User: A tryptophan stands out among the hydrophobic residues of this site on a transcriptional regulator from Pasteurellaceae.

The target, possibly a single domain of that protein, is: MNIEIFEENAPEILLDLAEQVRAELVKNHNMDEQQARKIGVDVALKIANNWAGELIYIPQSVALMSSERNLAIWREFDGKNHRELARKYGVSMQWVYKVIKRVQRQEVEKRQLDIFGE

The starting minibinder, 69 residues long, is: SELEEELMKTLQIALTKTMKNFPEVFGFDEEAEEEEEEGVVEAKNGETIEEFFLRLIFEAVMSVLEQQQ

Structure prediction before any mutation:
Amino acid sequence: MNIEIFEENAPEILLDLAEQVRAELVKNHNMDEQQARKIGVDVALKIANNWAGELIYIPQSVALMSSERNLAIWREFDGKNHRELARKYGVSMQWVYKVIKRVQRQEVEKRQLDIFGE
Amino acid sequence: SELEEELMKTLQIALTKTMKNFPEVFGFDEEAEEEEEEGVVEAKNGETIEEFFLRLIFEAVMSVLEQQQ
Repeated sequence: MNIEIFEENAPEILLDLAEQVRAELVKNHNMDEQQARKIGVDVALKIANNWAGELIYIPQSVALMSSERNLAIWREFDGKNHRELARKYGVSMQWVYKVIKRVQRQEVEKRQLDIFGE
Repeated sequence: SELEEELMKTLQIALTKTMKNFPEVFGFDEEAEEEEEEGVVEAKNGETIEEFFLRLIFEAVMSVLEQQQ
């Protein structure tokens, strides 16, 4: 699997898992960074394959269930403070970018559902 | 084997860190301790989500190690 394709397309929970696996393998087993990164991605892909239909629901459910933290990130976002928010909430900068997009998309979807009466 | 046990411990640490980033999925939100509503993802085979993730992580690592040959 191409690691870059995974990193661009995977759900946020799988991206975080792949990163945590990589980091722990390097730290606790002195594994080569490149090998650890590959293993982290391969682990996340196997989880996705076994959870394919449900993981698609899980990323949306996870975003909704984390809404208080994610809403705080979104409310505190001033257009430039991605790095500060990532450090404050213990998440990656990539996660902060995705949270902001996810919250905005959820608000648009709510307005469309209200218009259609669903 | 003891190497497998050390690897599993390492992977459990990694999973724990992911669980802290997604507490609502894994039920770690203390203020929601009795309110596990429909939003929580159910593991398919009667195992907890943590057990499901650990099983898949272990299988994936072993599979990757075997492919290195």

How do they meet?

Reply: That tryptophan, target Trp51, lies against binder Val41 and Phe53. The binder's third helix covers target Ile39, Val43 and Ile47, while its first helix runs from target Asp16 to His29. All structures and substitution effects here are computed, not measured.

User: Binder Ile57, in the third helix, rests on target Leu17 and Val43. With I57T, should we expect the binder to improve?

Reply: No, expect no meaningful change, so the starting design stays. Thr57 keeps target Val43 but loses Leu17. Threonine branches near the backbone as isoleucine does, which may preserve enough of the fit.

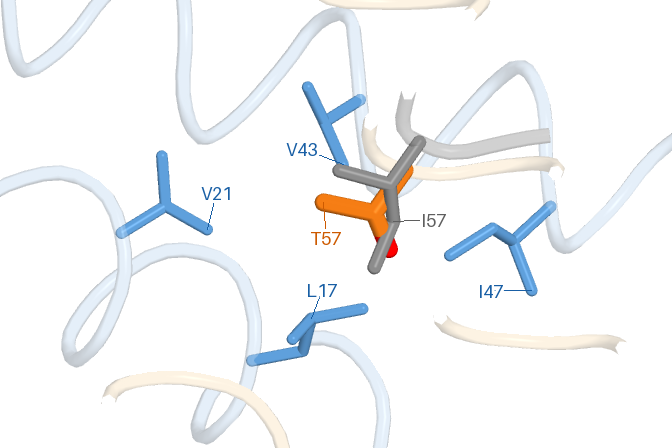
I57T beside target Leu17, Val21, Val43 and Ile47, with the old side chain gray, the new one orange and target residues blue. Only one of the repeated predictions is pictured each time, with dashes for its possible hydrogen bonds; the text goes by what most predictions agree on, which may be fewer bonds.

User: Binder Leu11, in the first helix, grazes target Val21, and binder Phe53 lies against target Trp51. Is L11R with F53Y bad news for predicted binding?

Reply: Yes, very bad news, and the pair is dropped. No reliable pose emerges. Adding a charge or a hydroxyl to hydrophobic surroundings could be costly, but the two effects cannot be separated.

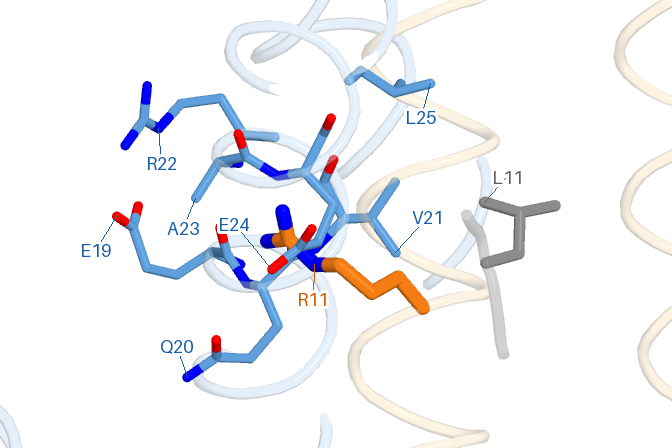
L11R near target Gln20, Val21, Glu24 and Leu25.

User: Binder Phe52, in the third helix, only brushes target Asn50. Is the predicted effect of F52W on affinity positive, negative, or null?

Reply: Positive, making this the best design so far. Trp52 reaches target Ile47, Asn50, Trp51, Glu54 and Leu55, and hydrogen-bonds to Glu54. Its larger ring and NH group probably suit this partly polar patch. The pose also shifts: binder Val25 leaves target Val62 for Met1 and forms a backbone hydrogen bond with target Asn2.

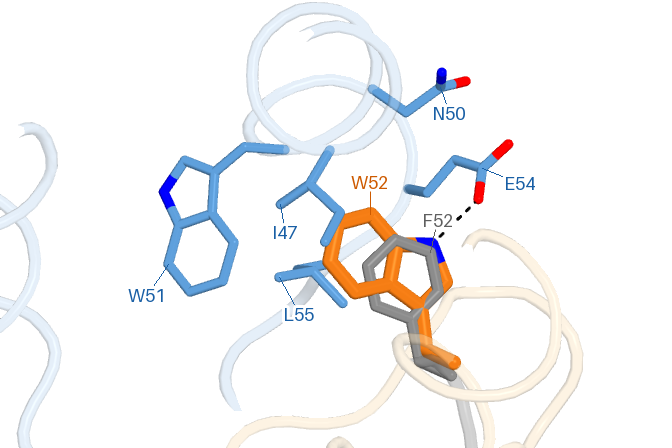
F52W among target Ile47, Asn50, Trp51, Glu54 and Leu55.

User: Binder Leu15, in the first helix, skims target Leu17, and binder loop residue Glu37 sits near the like charge of target Glu109. Should we expect improvement from L15D with E37Q?

Reply: No, expect a steep decline, and neither is kept. The binder's placement becomes uncertain. Aspartate is charged and a poor helix former, so it may outweigh any relief of repulsion, though neither substitution is isolated.

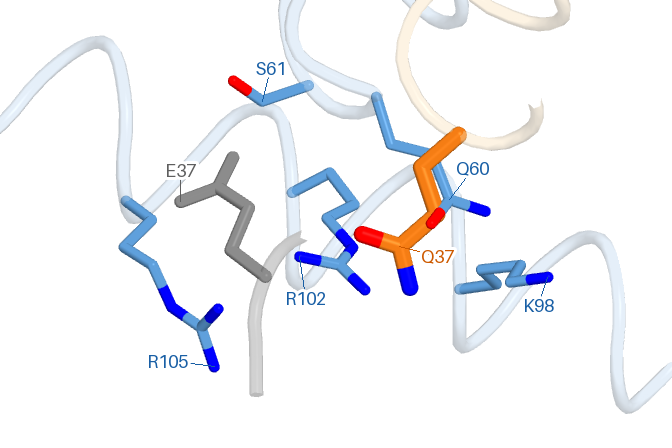
E37Q near target Gln60, Lys98, Arg102 and Arg105.

User: In a binder loop, Phe22 contacts target Glu12, Ile13 and Asp16. Binder Val25 contacts target Met1, Ile5, Phe6 and Ile13 and bonds to Asn2. Is F22L with V25L bad news for modelled binding?

Reply: Yes, very bad news, so both are discarded. There is no trustworthy pose to inspect. Both positions remain hydrophobic, which suggests that shape matters at one or both.

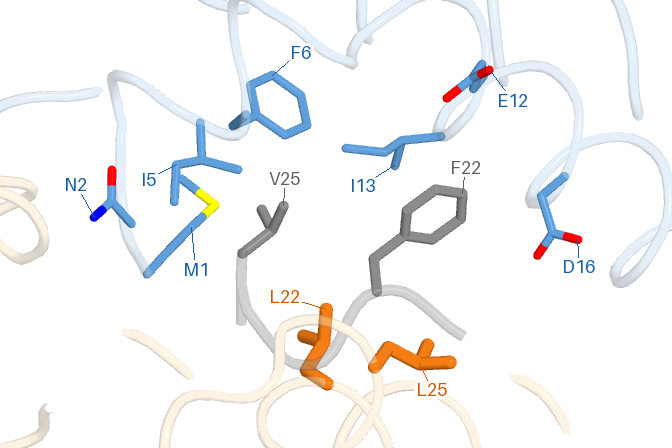
F22L and V25L beside target Met1, Ile5, Phe6, Ile13 and Asp16.

User: Binder loop residue Glu36 hardly reaches target Arg102, while Leu56 in the third helix leans on target Ile47. Is the expected effect of E36L with L56A positive, negative, or null?

Reply: Strongly negative, and the pair is dropped. Leu36 has no stable contact, and Ala56 only grazes target Ile47 and Asn50. The pose shifts, bringing binder Ile57 onto target Ile47 but pulling binder Val25 off target Met1, Asn2 and Ile5. Lost bulk at position 56 is one plausible cause.

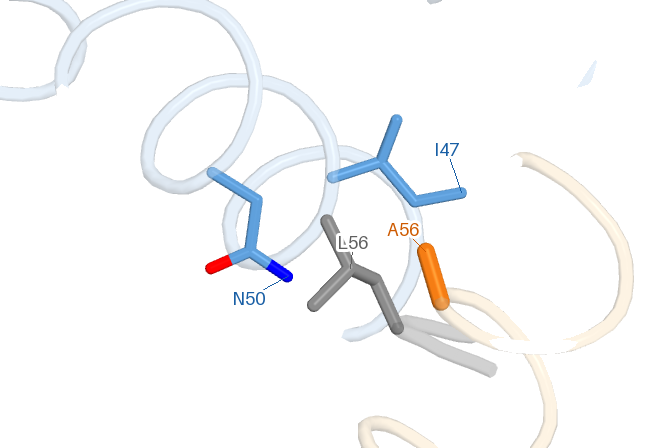
L56A beside target Ile47 and Asn50.

User: Binder Thr18, in the first helix, touches target Asp16 and Leu17 and hydrogen-bonds to Asp16. If we introduce T18V, should we expect improvement?

Reply: No, expect a decline, so threonine stays. Val18 touches target Asp16, Leu17 and Gln20, but the hydrogen bond is gone, and a shifted pose separates binder Val25 from target Met1 and Asn2. Valine is similar in size, so the missing hydroxyl is the likely cause.

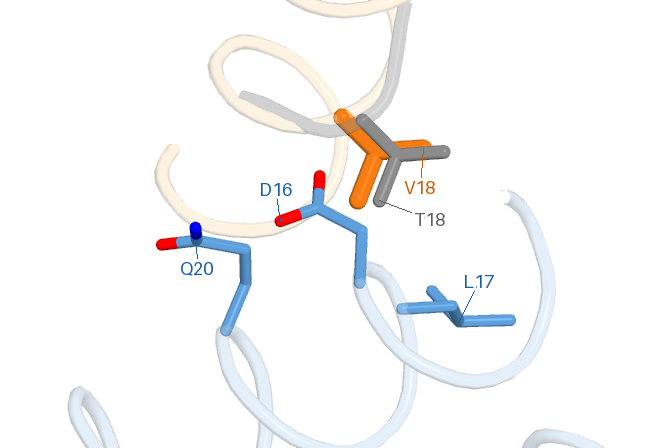
T18V beside target Asp16, Leu17 and Gln20.

User: Binder Glu42, in the strand, pairs its backbone with target Ile56 and touches Ile58. Binder Ala60, in the third helix, meets target Val43 and Lys46. Is E42I with A60T bad news for predicted binding?

Reply: No, it's good news, and both join F52W in the best design so far. Ile42 keeps the same partners, Thr60 meets target Asp42 and Val43, and binder Thr18 gains a hydrogen bond to the backbone of target Leu17. Isoleucine probably suits a strand with hydrophobic neighbours, but either substitution could supply the gain.

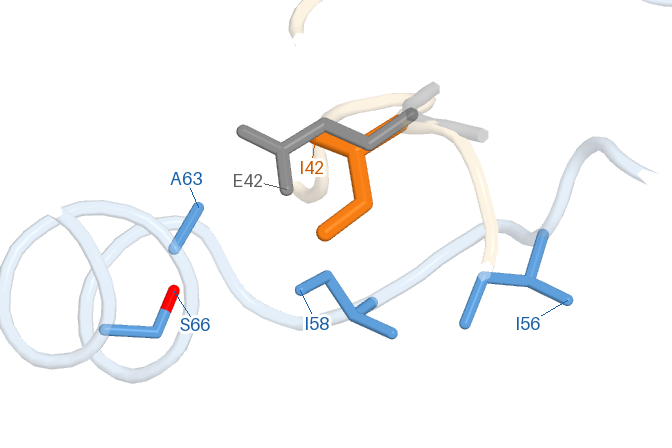
E42I near target Ile56, Ile58, Ala63 and Ser66.

User: Binder Leu7, in the first helix, touches target His29, and binder Val41, in the strand, touches target Met1, Ile3 and Tyr57. Is the computed effect of L7M with V41I positive, negative, or null?

Reply: Essentially null, so neither is carried forward. Met7 adds target Leu25, while Ile41 trades target Met1 for Leu55. These conservative substitutions seem to exchange one adequate hydrophobic fit for another.

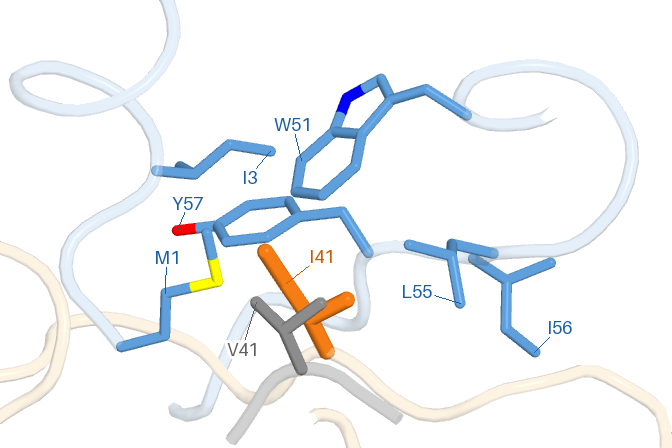
V41I among target Met1, Ile3, Leu55 and Tyr57.

User: Binder Gln68, at the end of the third helix, touches and hydrogen-bonds to target Gln35. Should we expect Q68L to improve the binder?

Reply: Yes, improvement is expected, and this becomes the best design so far. Leu68 lies against target Gln35 without the hydrogen bond, and binder Glu38 loses a backbone bond to target Gln60. The contacts don't explain the gain, though leucine's preference for helices may contribute.

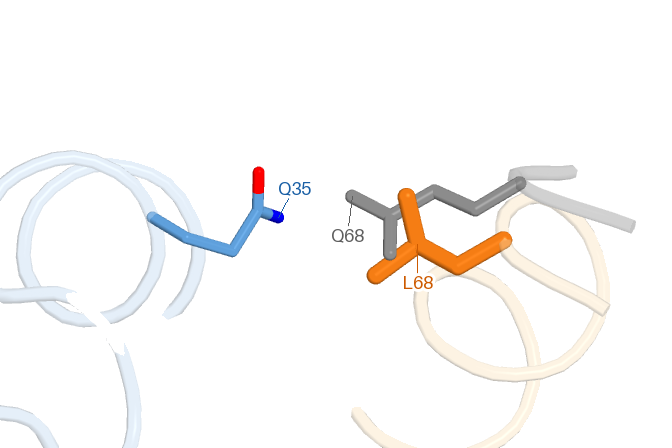
Q68L beside target Gln35.

User: Binder loop residue Phe26 nestles against target Met1, Phe6 and Ile13, while Leu65 in the third helix brushes target Met31. Is F26I with L65I bad news for predicted binding?

Reply: Yes, very bad news, and both are left behind. The binder cannot be placed reliably. Losing the flat ring may spoil the hydrophobic cluster, although Ile65 could also weaken its helix.

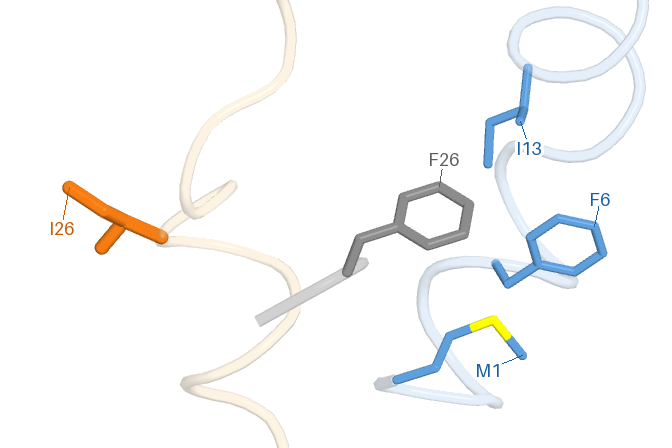
F26I beside target Met1, Phe6 and Ile13.

User: Binder Glu33, in the second helix, has no lasting contact with the target. Is the predicted effect of E33V positive, negative, or null?

Reply: Strongly negative, so glutamate stays. Val33 also lacks a lasting contact, yet the pose shifts. Binder Val25 loses target Met1 and Asn2, and binder Thr18 loses its bond to target Leu17. The cause seems indirect, perhaps valine's poor fit in a helix.

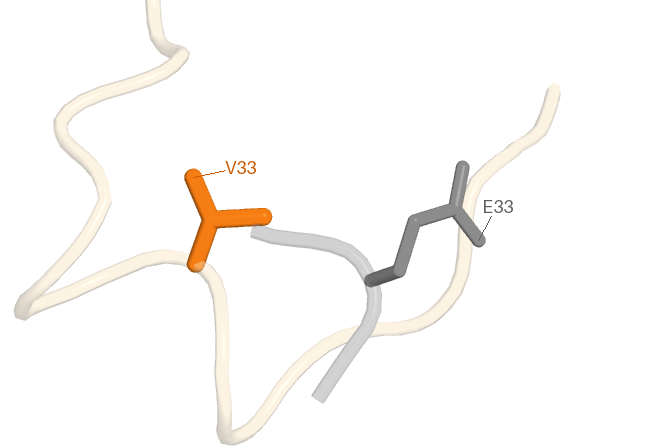
E33V, with no target residue close enough to be drawn.

User: Binder Leu15 lightly touches target Leu17, and binder Glu33 has no regular target partner. Should we expect improvement from L15D with E33D?

Reply: No, expect a large decline, and neither is kept. No dependable pose results. Both designs containing L15D fare this way, suggesting that Leu15 supports the binder's fold, but aspartate could unsettle the second helix too.

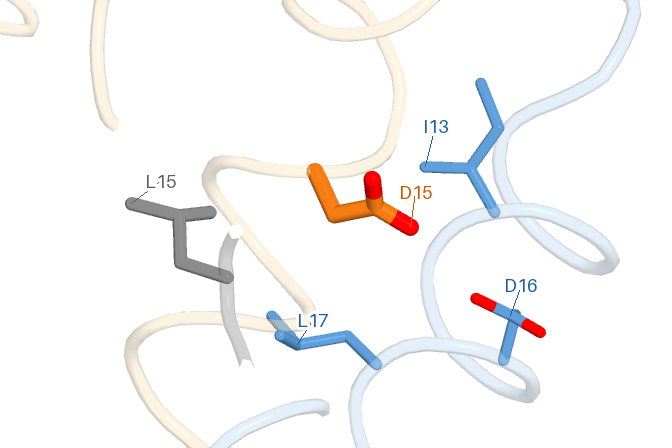
L15D near target Ile13, Asp16 and Leu17.

User: Binder Ala14, in the first helix, sits against target Gln20, Val21 and Glu24, and Val64 in the third helix meets target Ile39. Is A14R with V64M bad news for modelled binding?

Reply: Yes, very bad news, so the pair is dropped. Met64 keeps target Ile39. Arg14 gains a hydrogen bond to target Gln20 and a salt bridge with Glu24, but leaves Val21. Binder Thr10 trades its bond to target His29 for one to Glu24, and binder Ile13 loses target Glu24. Arginine may be too bulky here, though its role is not isolated.

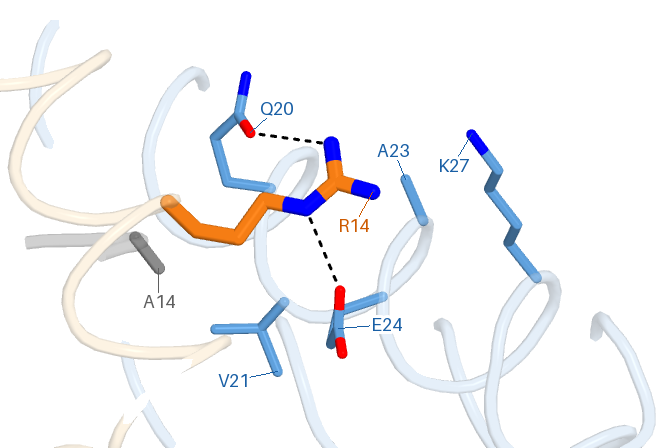
A14R among target Gln20, Val21, Ala23 and Glu24.

User: Binder Phe26 has its ring against target Met1, Phe6 and Ile13. Is the expected effect of F26Y alone positive, negative, or null?

Reply: Strongly negative, and phenylalanine stays. One added hydroxyl leaves the pose uncertain. Together with the design containing F26I, this suggests a snug, nonpolar pocket that is sensitive to both shape and polarity.

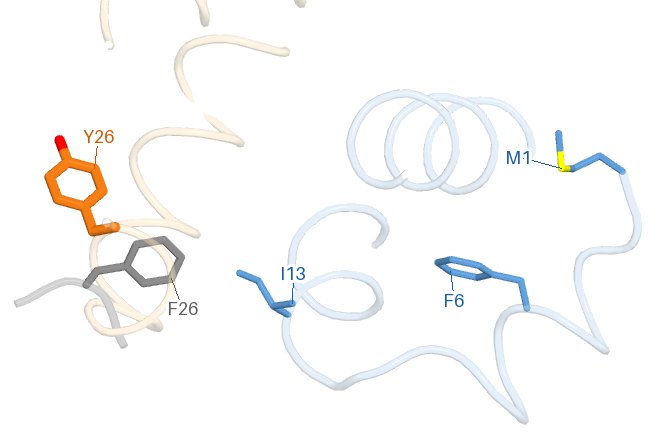
F26Y beside target Met1, Phe6 and Ile13.

User: Binder Ala14 faces target Gln20, Val21 and Glu24, and binder Ile57 covers target Leu17 and Val43. If we introduce A14K and I57K, should we expect improvement?

Reply: No, expect a sharp decline, and neither is retained. No convincing pose forms. Lysine could crowd position 14, as arginine may, or bury a charge at position 57, or both.

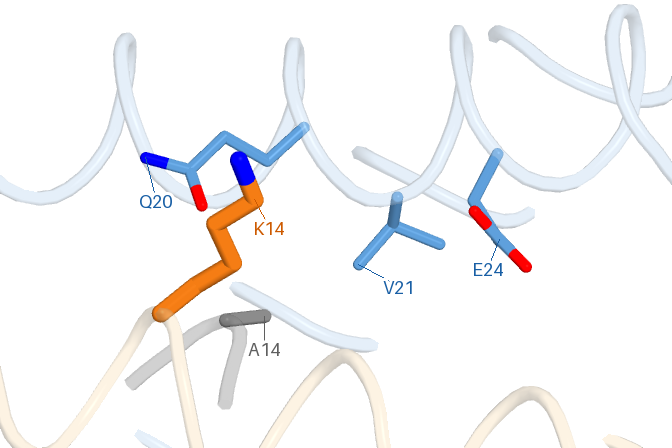
A14K beside target Gln20, Val21 and Glu24.

User: With binder Ile57 still on target Leu17 and Val43, is I57L bad news for predicted binding?

Reply: Yes, it's bad news, so isoleucine stays. Leu57 keeps both partners, but binder Leu56 loses target Asn50 and binder Leu68 loses target Gln35. Since threonine is tolerated in the starting design, branching near the backbone may matter more here than hydrophobicity alone.

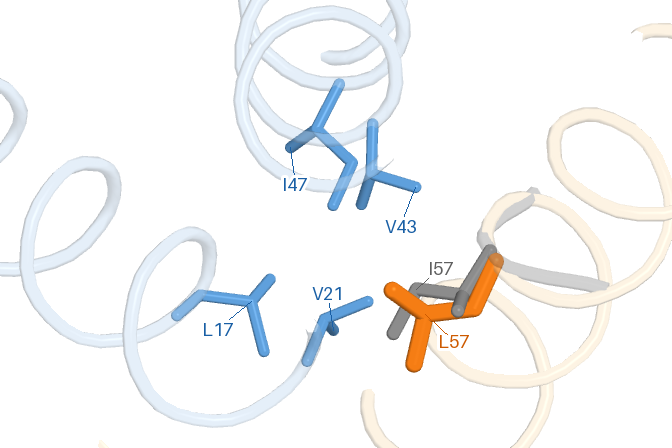
I57L beside target Leu17, Val21, Val43 and Ile47.

User: Which design is best overall?

Reply: The one carrying E42I, F52W, A60T and Q68L. It is predicted to bind far better than the start, with a confidently modelled interface.

Its sequence is: SELEEELMKTLQIALTKTMKNFPEVFGFDEEAEEEEEEGVVIAKNGETIEEWFLRLIFETVMSVLEQLQ

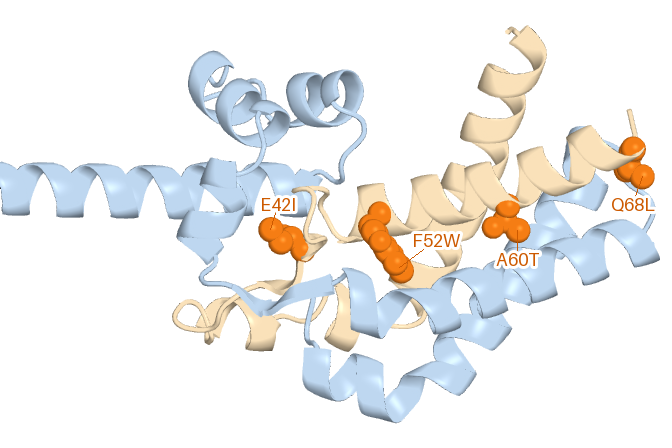
The final complex, with the target pale blue, the binder pale orange and side chains that differ from the start as orange spheres.

User: What does this target want from a binder?

Reply: The predictions favor a largely hydrophobic face on the third helix. Binder Trp52 and Phe53 meet target Trp51, binder Leu56 covers target Ile47, and binder Ile57 fits against target Leu17 and Val43. Leucine is preferred to glutamine at binder position 68. Thr60 is favored in combination with Ile42, whose strand pairs with the backbone of target Ile56 and Ile58.

On the binder's first helix, they favor a hydroxyl at position 18 for target Asp16, and probably a small residue at 14. In the following loop, they favor Phe22, Val25 and Phe26 against the patch around target Phe6 and Ile13. Several poorer designs lose the backbone bond between binder Val25 and target Asn2.

They argue against tyrosine at binder position 26, leucine at 57, and valine at 33, even though that position lies off the interface. Less certainly, since the evidence comes from paired substitutions, they argue against charges at 11, 15 and 57, long side chains at 14, and trimming Leu56.